Engineer: The binder covers a patch of strands and neighbouring loops on our target, a MazF family transcriptional regulator.

The target sequence is MTRSGTVFESGDIVLVPFPFTNMSQTKLRPVFILSNRTYNRSSSDFVCCGITSNLSNKDHSVLLDLKDMKEGTIPKKSRIKFNKIFTLEKTLIIKKVGSVNSKILKSVKSSLFLLLG

The starting minibinder, 73 residues long, is METFNELMKAAKENYSEFSPKGQEIFERFEKSGSDDDAVLFYWFLRPDDGESKFPEIERLFVEVIIEYVKANQ

Predicted starting complex, target first:
Amino acid sequence: MTRSGTVFESGDIVLVPFPFTNMSQTKLRPVFILSNRTYNRSSSDFVCCGITSNLSNKDHSVLLDLKDMKEGTIPKKSRIKFNKIFTLEKTLIIKKVGSVNSKILKSVKSSLFLLLG
Amino acid sequence: METFNELMKAAKENYSEFSPKGQEIFERFEKSGSDDDAVLFYWFLRPDDGESKFPEIERLFVEVIIEYVKANQ
């Protein structure tokens, strides 16, 4: 893919499929890329965490406002759930939504480091 | 193509049930026809937790987004 760039970076937001027991209930969900550019370039997978629009539970998450997007946009305020970490194959990425600014990326990384202890 | 027409028909039939913000985002997508706007509407429409209010529309959006991305590669 060359239209939006070829290498994903920490702080990118992408859409991936969320598998269900049948294909009629397959959904696309946004995920926040945690793994850095070096890892993403050389590996078949990437490390990410979930994003929710449920703003009531602030635990282990960073608020993402529309103004916090460096590239692209989001339709509503969301929270980056940095404790809900998982690894996905890069071939699952359907589309890049955009990327967060450096302030948000730094906040996510520092909060995650504190979680890990 | 066929999936896009089905999506537009289903969305138009349910338009009055979208929130004012949802209607605004749908109209933006309808006007532009762009994959960026389709993604915005899908993300807005999709619930974070629980069951979808518009499951058929969401299913059709998934197919349209995938087709659109493939066509732009």

How do they meet?

Analyst: The binder's third helix lies across a largely hydrophobic target surface that includes Leu15, Leu28, Pro30, Ile74 and Pro75, bordered by Lys76 and Lys95. The binder's following loop and fourth helix add further contacts. However plausible they seem, all the structures and binding effects here are computed, with none measured.

Engineer: What does V39M do in the third helix?

Analyst: Binder Val39 rests against target Leu15 and Lys95. With methionine, the modelled interface deteriorates. No reliable bound arrangement emerges, so I can only infer that the longer side chain lacks room.

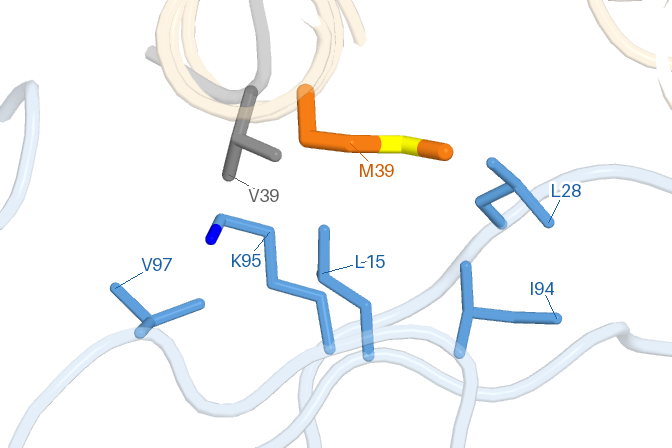
V39M is shown near target Leu15 and Lys95, with the old side chain gray, the new one orange and target residues blue. Dashes in these pictures mark polar contacts in a single prediction; the description keeps to bonds found in a majority of the models.

Engineer: And Y42I, a turn further along?

Analyst: Binder Tyr42 lies against target Leu28 and hydrogen-bonds to its backbone. The substitution is predicted to destabilize the complex. The binder's placement becomes uncertain, plausibly because isoleucine has neither tyrosine's reach nor its hydroxyl.

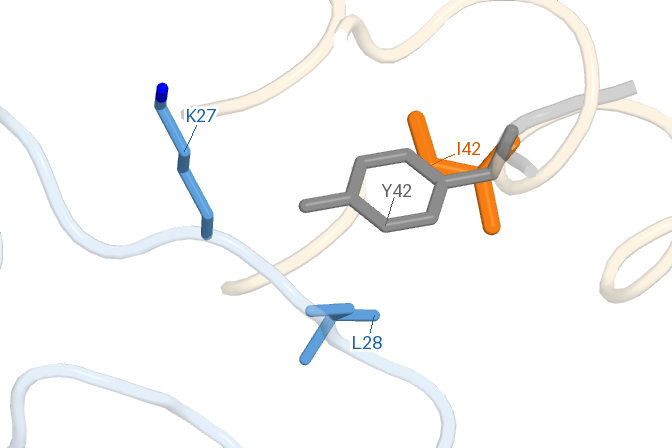
Y42I is shown beside target Lys27 and Leu28.

Engineer: What about G50Y in the loop?

Analyst: Binder Gly50 only grazes target Lys27, and predicted binding is essentially unchanged. Tyrosine just brushes target Asn54, while binder Arg46 and Asp48 lose hydrogen bonds to the backbones of target Leu28 and Asn54. The ring apparently finds no pocket.

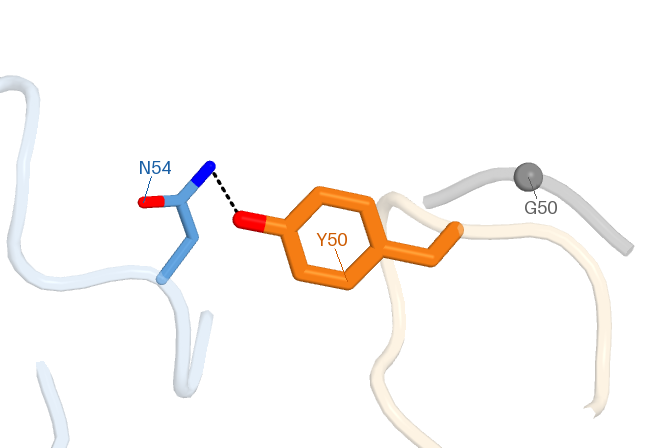
G50Y is shown near target Asn54.

Engineer: How does L40N fare?

Analyst: Leu40, in the binder's third helix, nestles against the target loop at Thr73, Ile74 and Pro75. This variant underperforms in silico. It has no dependable docked structure, but a short, polar amide probably covers that loop poorly.

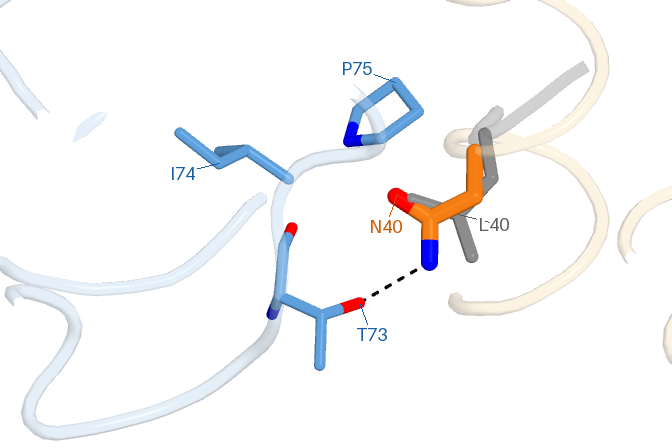
L40N appears with target Thr73, Ile74 and Pro75.

Engineer: What happens with E58L/R59G in the fourth helix?

Analyst: Binder Glu58 makes no lasting target contact, and Arg59 only skims target Ser24. Together the substitutions give a predicted loss, leaving the binding geometry unresolved. Glycine may loosen the helix, or leucine may be awkwardly exposed, but their effects cannot be separated.

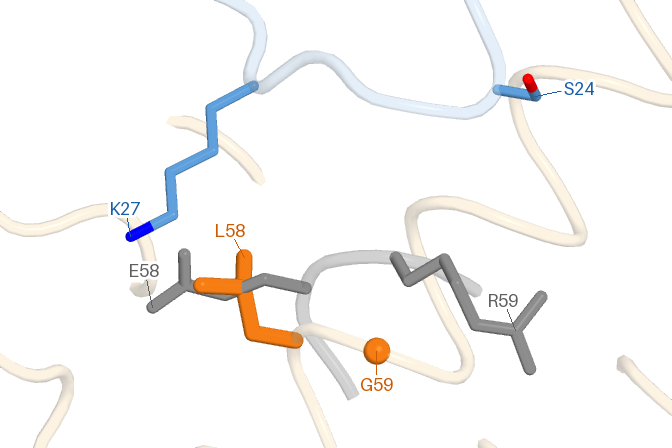
E58L/R59G is shown with target Ser24 and Lys27.

Engineer: And the pair R46F/I65V?

Analyst: Arg46, in the binder's loop, hydrogen-bonds to the backbone of target Leu28 and lies against the similarly charged target Arg29. Ile65, in the binder's fourth helix, touches that same leucine. The modelled interface holds level. Phe46 makes no persistent contact, Val65 still reaches the leucine, and binder Asp48 trades hydrogen bonds to target Ser53 and Asn54 for contact with Arg29. Reduced repulsion may offset the lost bonds.

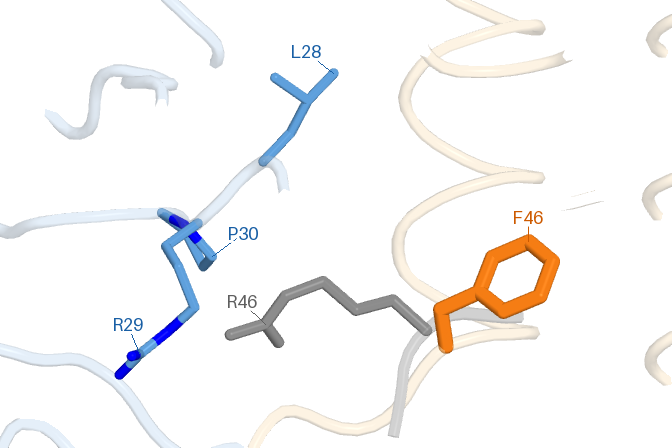
R46F appears beside target Leu28, Arg29 and Pro30.

Engineer: What comes of V39W/I66K?

Analyst: Binder Val39 contacts target Leu15 and Lys95, whereas Ile66 in the fourth helix has no regular partner on the target. The pair is predicted to destabilize the complex, and no trustworthy placement results. Crowding at position 39 would fit the methionine result too, though lysine could also disturb the binder's fold.

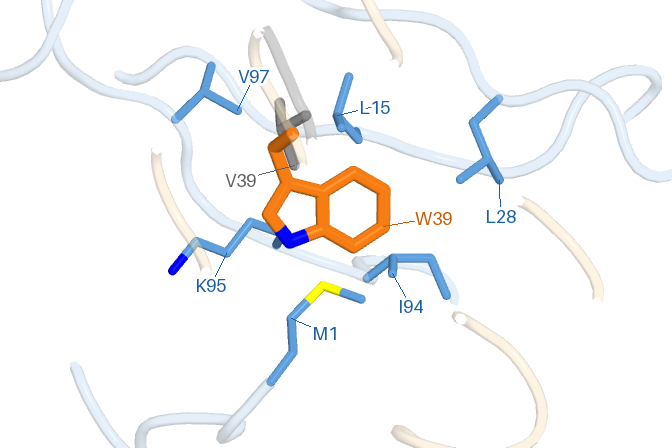
V39W is shown among target Leu15, Leu28, Ile94, Lys95 and Val97.

Engineer: Still from the starting sequence, what about F44A/Y68L?

Analyst: Phe44, in the binder's third helix, touches target Pro75, and its backbone hydrogen-bonds to target Lys76. Tyr68, in the fourth helix, has no sustained target contact. The predicted gain is large, and this becomes the working design. Ala44 still meets Pro75, Leu68 stays off the interface, and binder Arg46 loses its bond to target Leu28. Removing a bulky ring may let the helices settle better, but neither substitution can take the credit alone.

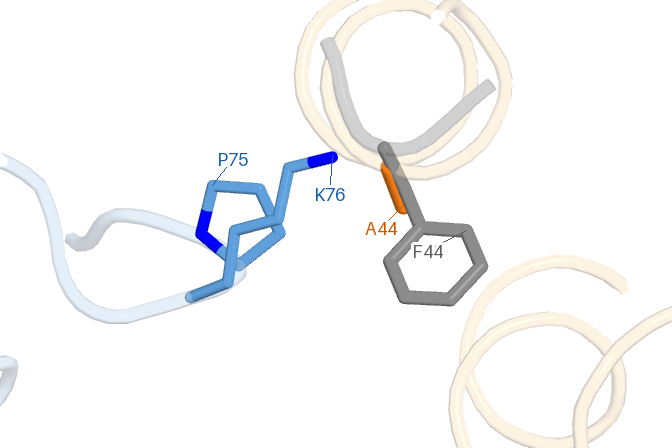
F44A is shown beside target Pro75 and Lys76.

Engineer: On that background, what does F61L do?

Analyst: Phe61, in the binder's fourth helix, does not consistently touch the target. The variant outperforms the working design in silico and replaces it. Leu61 also stays clear, and binder Asp48 loses a hydrogen bond to target Asn54, so the contacts do not explain the result. Packing within the binder is one possible cause.

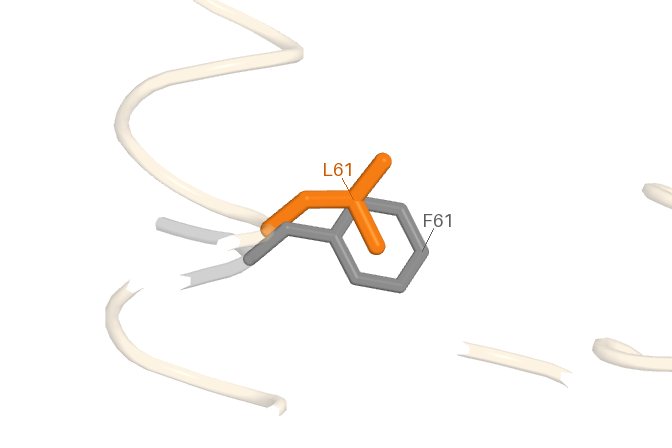
F61L is shown with no target residue close enough to draw.

Engineer: How about A44I?

Analyst: In the working design, binder Ala44 touches target Pro75, with a backbone hydrogen bond to target Lys76. The modelled interface improves, so the substitution is carried forward. Ile44 presses against both residues. Binder Trp43 gains a hydrogen bond to target Ser53, though it loses contact with target Val97, and backbone bonds to Lys76 disappear. A medium-sized aliphatic group seems to fill space that alanine leaves empty.

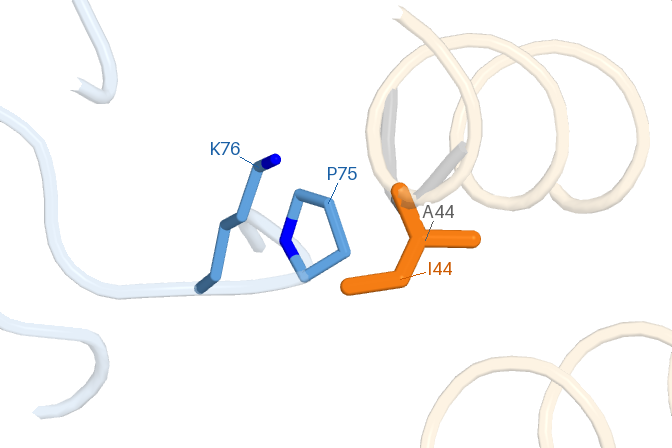
A44I appears next to target Pro75 and Lys76.

Engineer: What does L40H give?

Analyst: Binder Leu40 still covers target Thr73, Ile74 and Pro75. The result is a tie in silico, so leucine stays. Histidine keeps contact with Thr73 and Pro75 and hydrogen-bonds to the threonine's backbone and side chain, while binder Ile25 and Ile44 lose touch with Pro75. Unlike asparagine, it may be large enough to cover the loop, with new bonds compensating for lost packing.

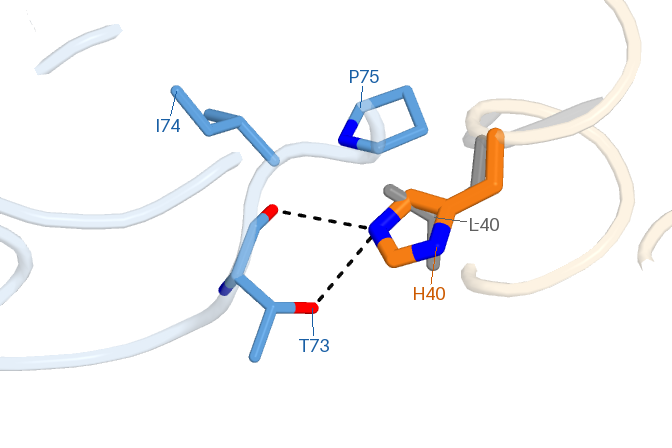
L40H is shown with target Thr73, Ile74 and Pro75.

Engineer: And D48G in the loop?

Analyst: Binder Asp48 now lies against target Ser53 and Asn54 and forms a salt bridge with target Lys76. Predicted binding hardly moves, and aspartate is retained. Glycine makes only glancing contacts, but the backbones of binder Trp43 and Arg46 bond to Lys76, perhaps making up for the salt bridge.

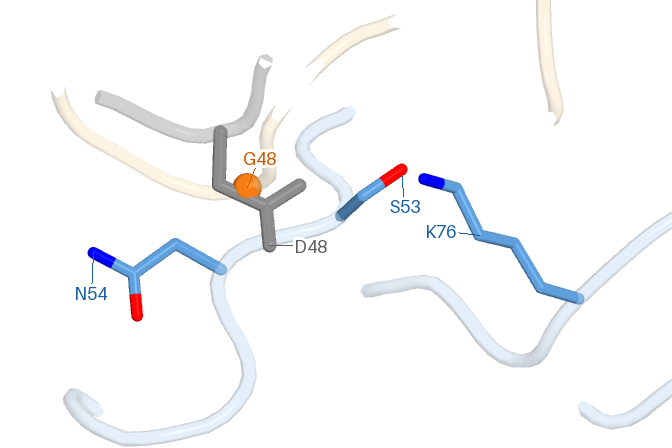
D48G appears near target Ser53, Asn54 and Lys76.

Engineer: What is the effect of R59V?

Analyst: Binder Arg59 has no stable target contact here. There is neither a predicted gain nor a loss, and the working design stands. Valine makes no lasting contact either, which suggests that the E58L/R59G result reflects something other than the missing arginine.

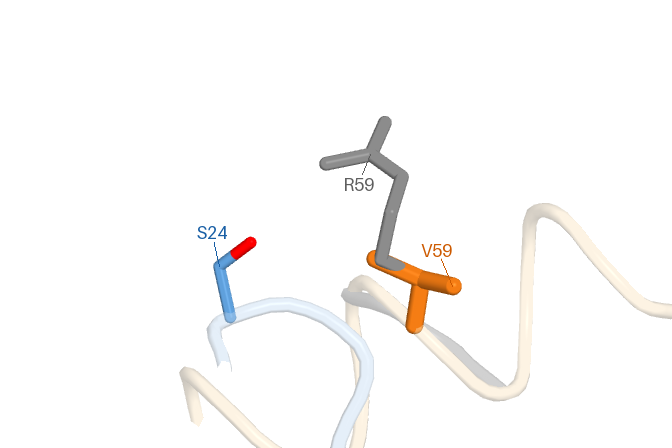
R59V is shown with target Ser24.

Engineer: How does R46P compare?

Analyst: Binder Arg46 now leans on target Pro30. The variant performs about equally in silico and is set aside. The backbone of Pro46 hydrogen-bonds to target Lys76, while binder Asp48 and Asp49 let go of target Asn54. The loop seems to swap contacts of similar value.

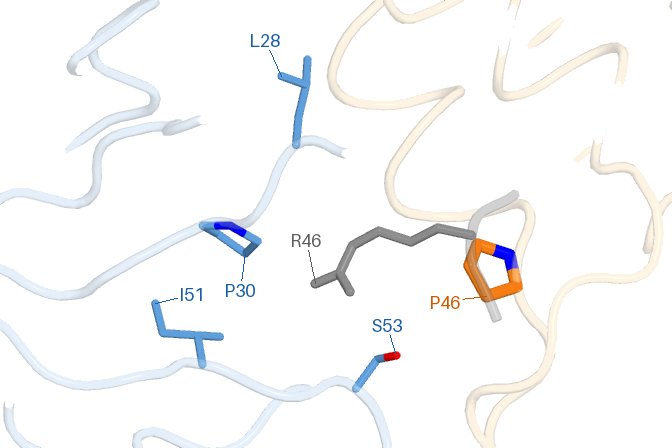
R46P is shown among target Leu28, Pro30, Ile51 and Ser53.

Engineer: What about V69G?

Analyst: Val69, late in the binder's fourth helix, sits against target Lys95. The modelled interface deteriorates, so valine stays. Glycine gives up that contact, and binder Asp49 loses its hydrogen bond to target Asn54. Reduced packing and a floppier helix could both contribute.

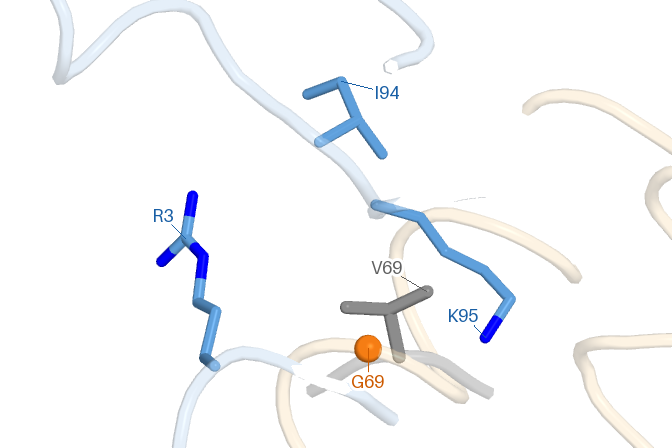
V69G appears with target Arg3, Ile94 and Lys95.

Engineer: And R46S?

Analyst: This again replaces the binder arginine resting on target Pro30. Predicted binding is much the same, and the substitution is not kept. Serine only brushes the target, while binder Asp48 leaves target Asn54 for a salt bridge with target Arg29 and a hydrogen bond to target Thr52. As with phenylalanine and proline, the loop appears to adapt.

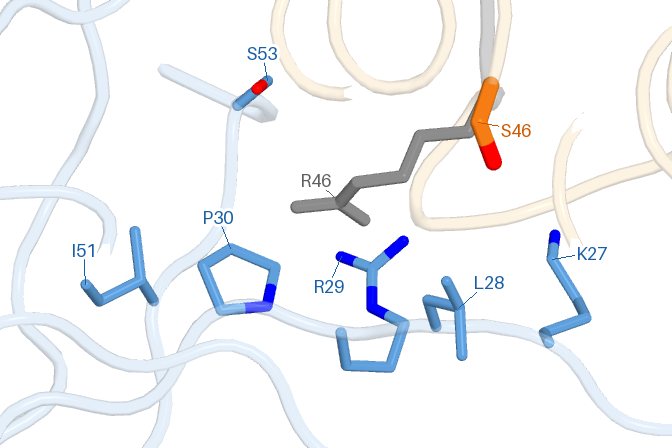
R46S is shown near target Lys27, Arg29 and Pro30.

Engineer: Which design ranks highest overall?

Analyst: The one carrying F44I/F61L/Y68L, which has a confidently modelled interface and a large predicted gain over the start.

Its sequence is METFNELMKAAKENYSEFSPKGQEIFERFEKSGSDDDAVLFYWILRPDDGESKFPEIERLLVEVIIELVKANQ

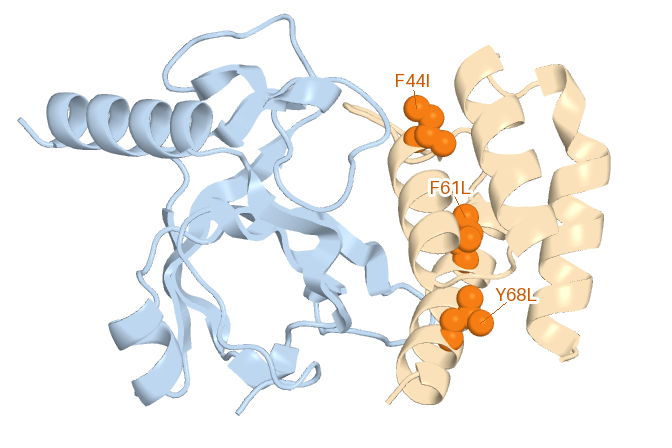
The whole final complex is shown with the target pale blue, the binder pale orange and side chains that differ from the start as orange spheres.

Engineer: So what does this target want from a binder?

Analyst: The predictions favor a helix with closely fitted hydrophobic side chains. On the binder, that means compact Val39 against target Leu15 and Lys95, leucine or histidine at position 40 over target Thr73 and Pro75, and medium-sized, aliphatic Ile44 against target Pro75 and Lys76. Binder Tyr42 supplies a ring and a hydrogen bond at target Leu28. Binder Trp43 spans target Pro30, Ile74 and Pro75, and binder Asp35 and Asp36 pair with target Lys95, although no variant tests those three.

From the binder's fourth helix, Val62 and Ile65 add nonpolar cover for target Leu28, and Val69 does so for target Lys95. Away from the interface, leucine is preferred to phenylalanine at binder position 61, while loop positions 46, 48 and 50 tolerate the substitutions tried. The predictions argue against extra bulk at 39, a short polar side chain at 40, giving up tyrosine at 42, and probably glycine in the fourth helix.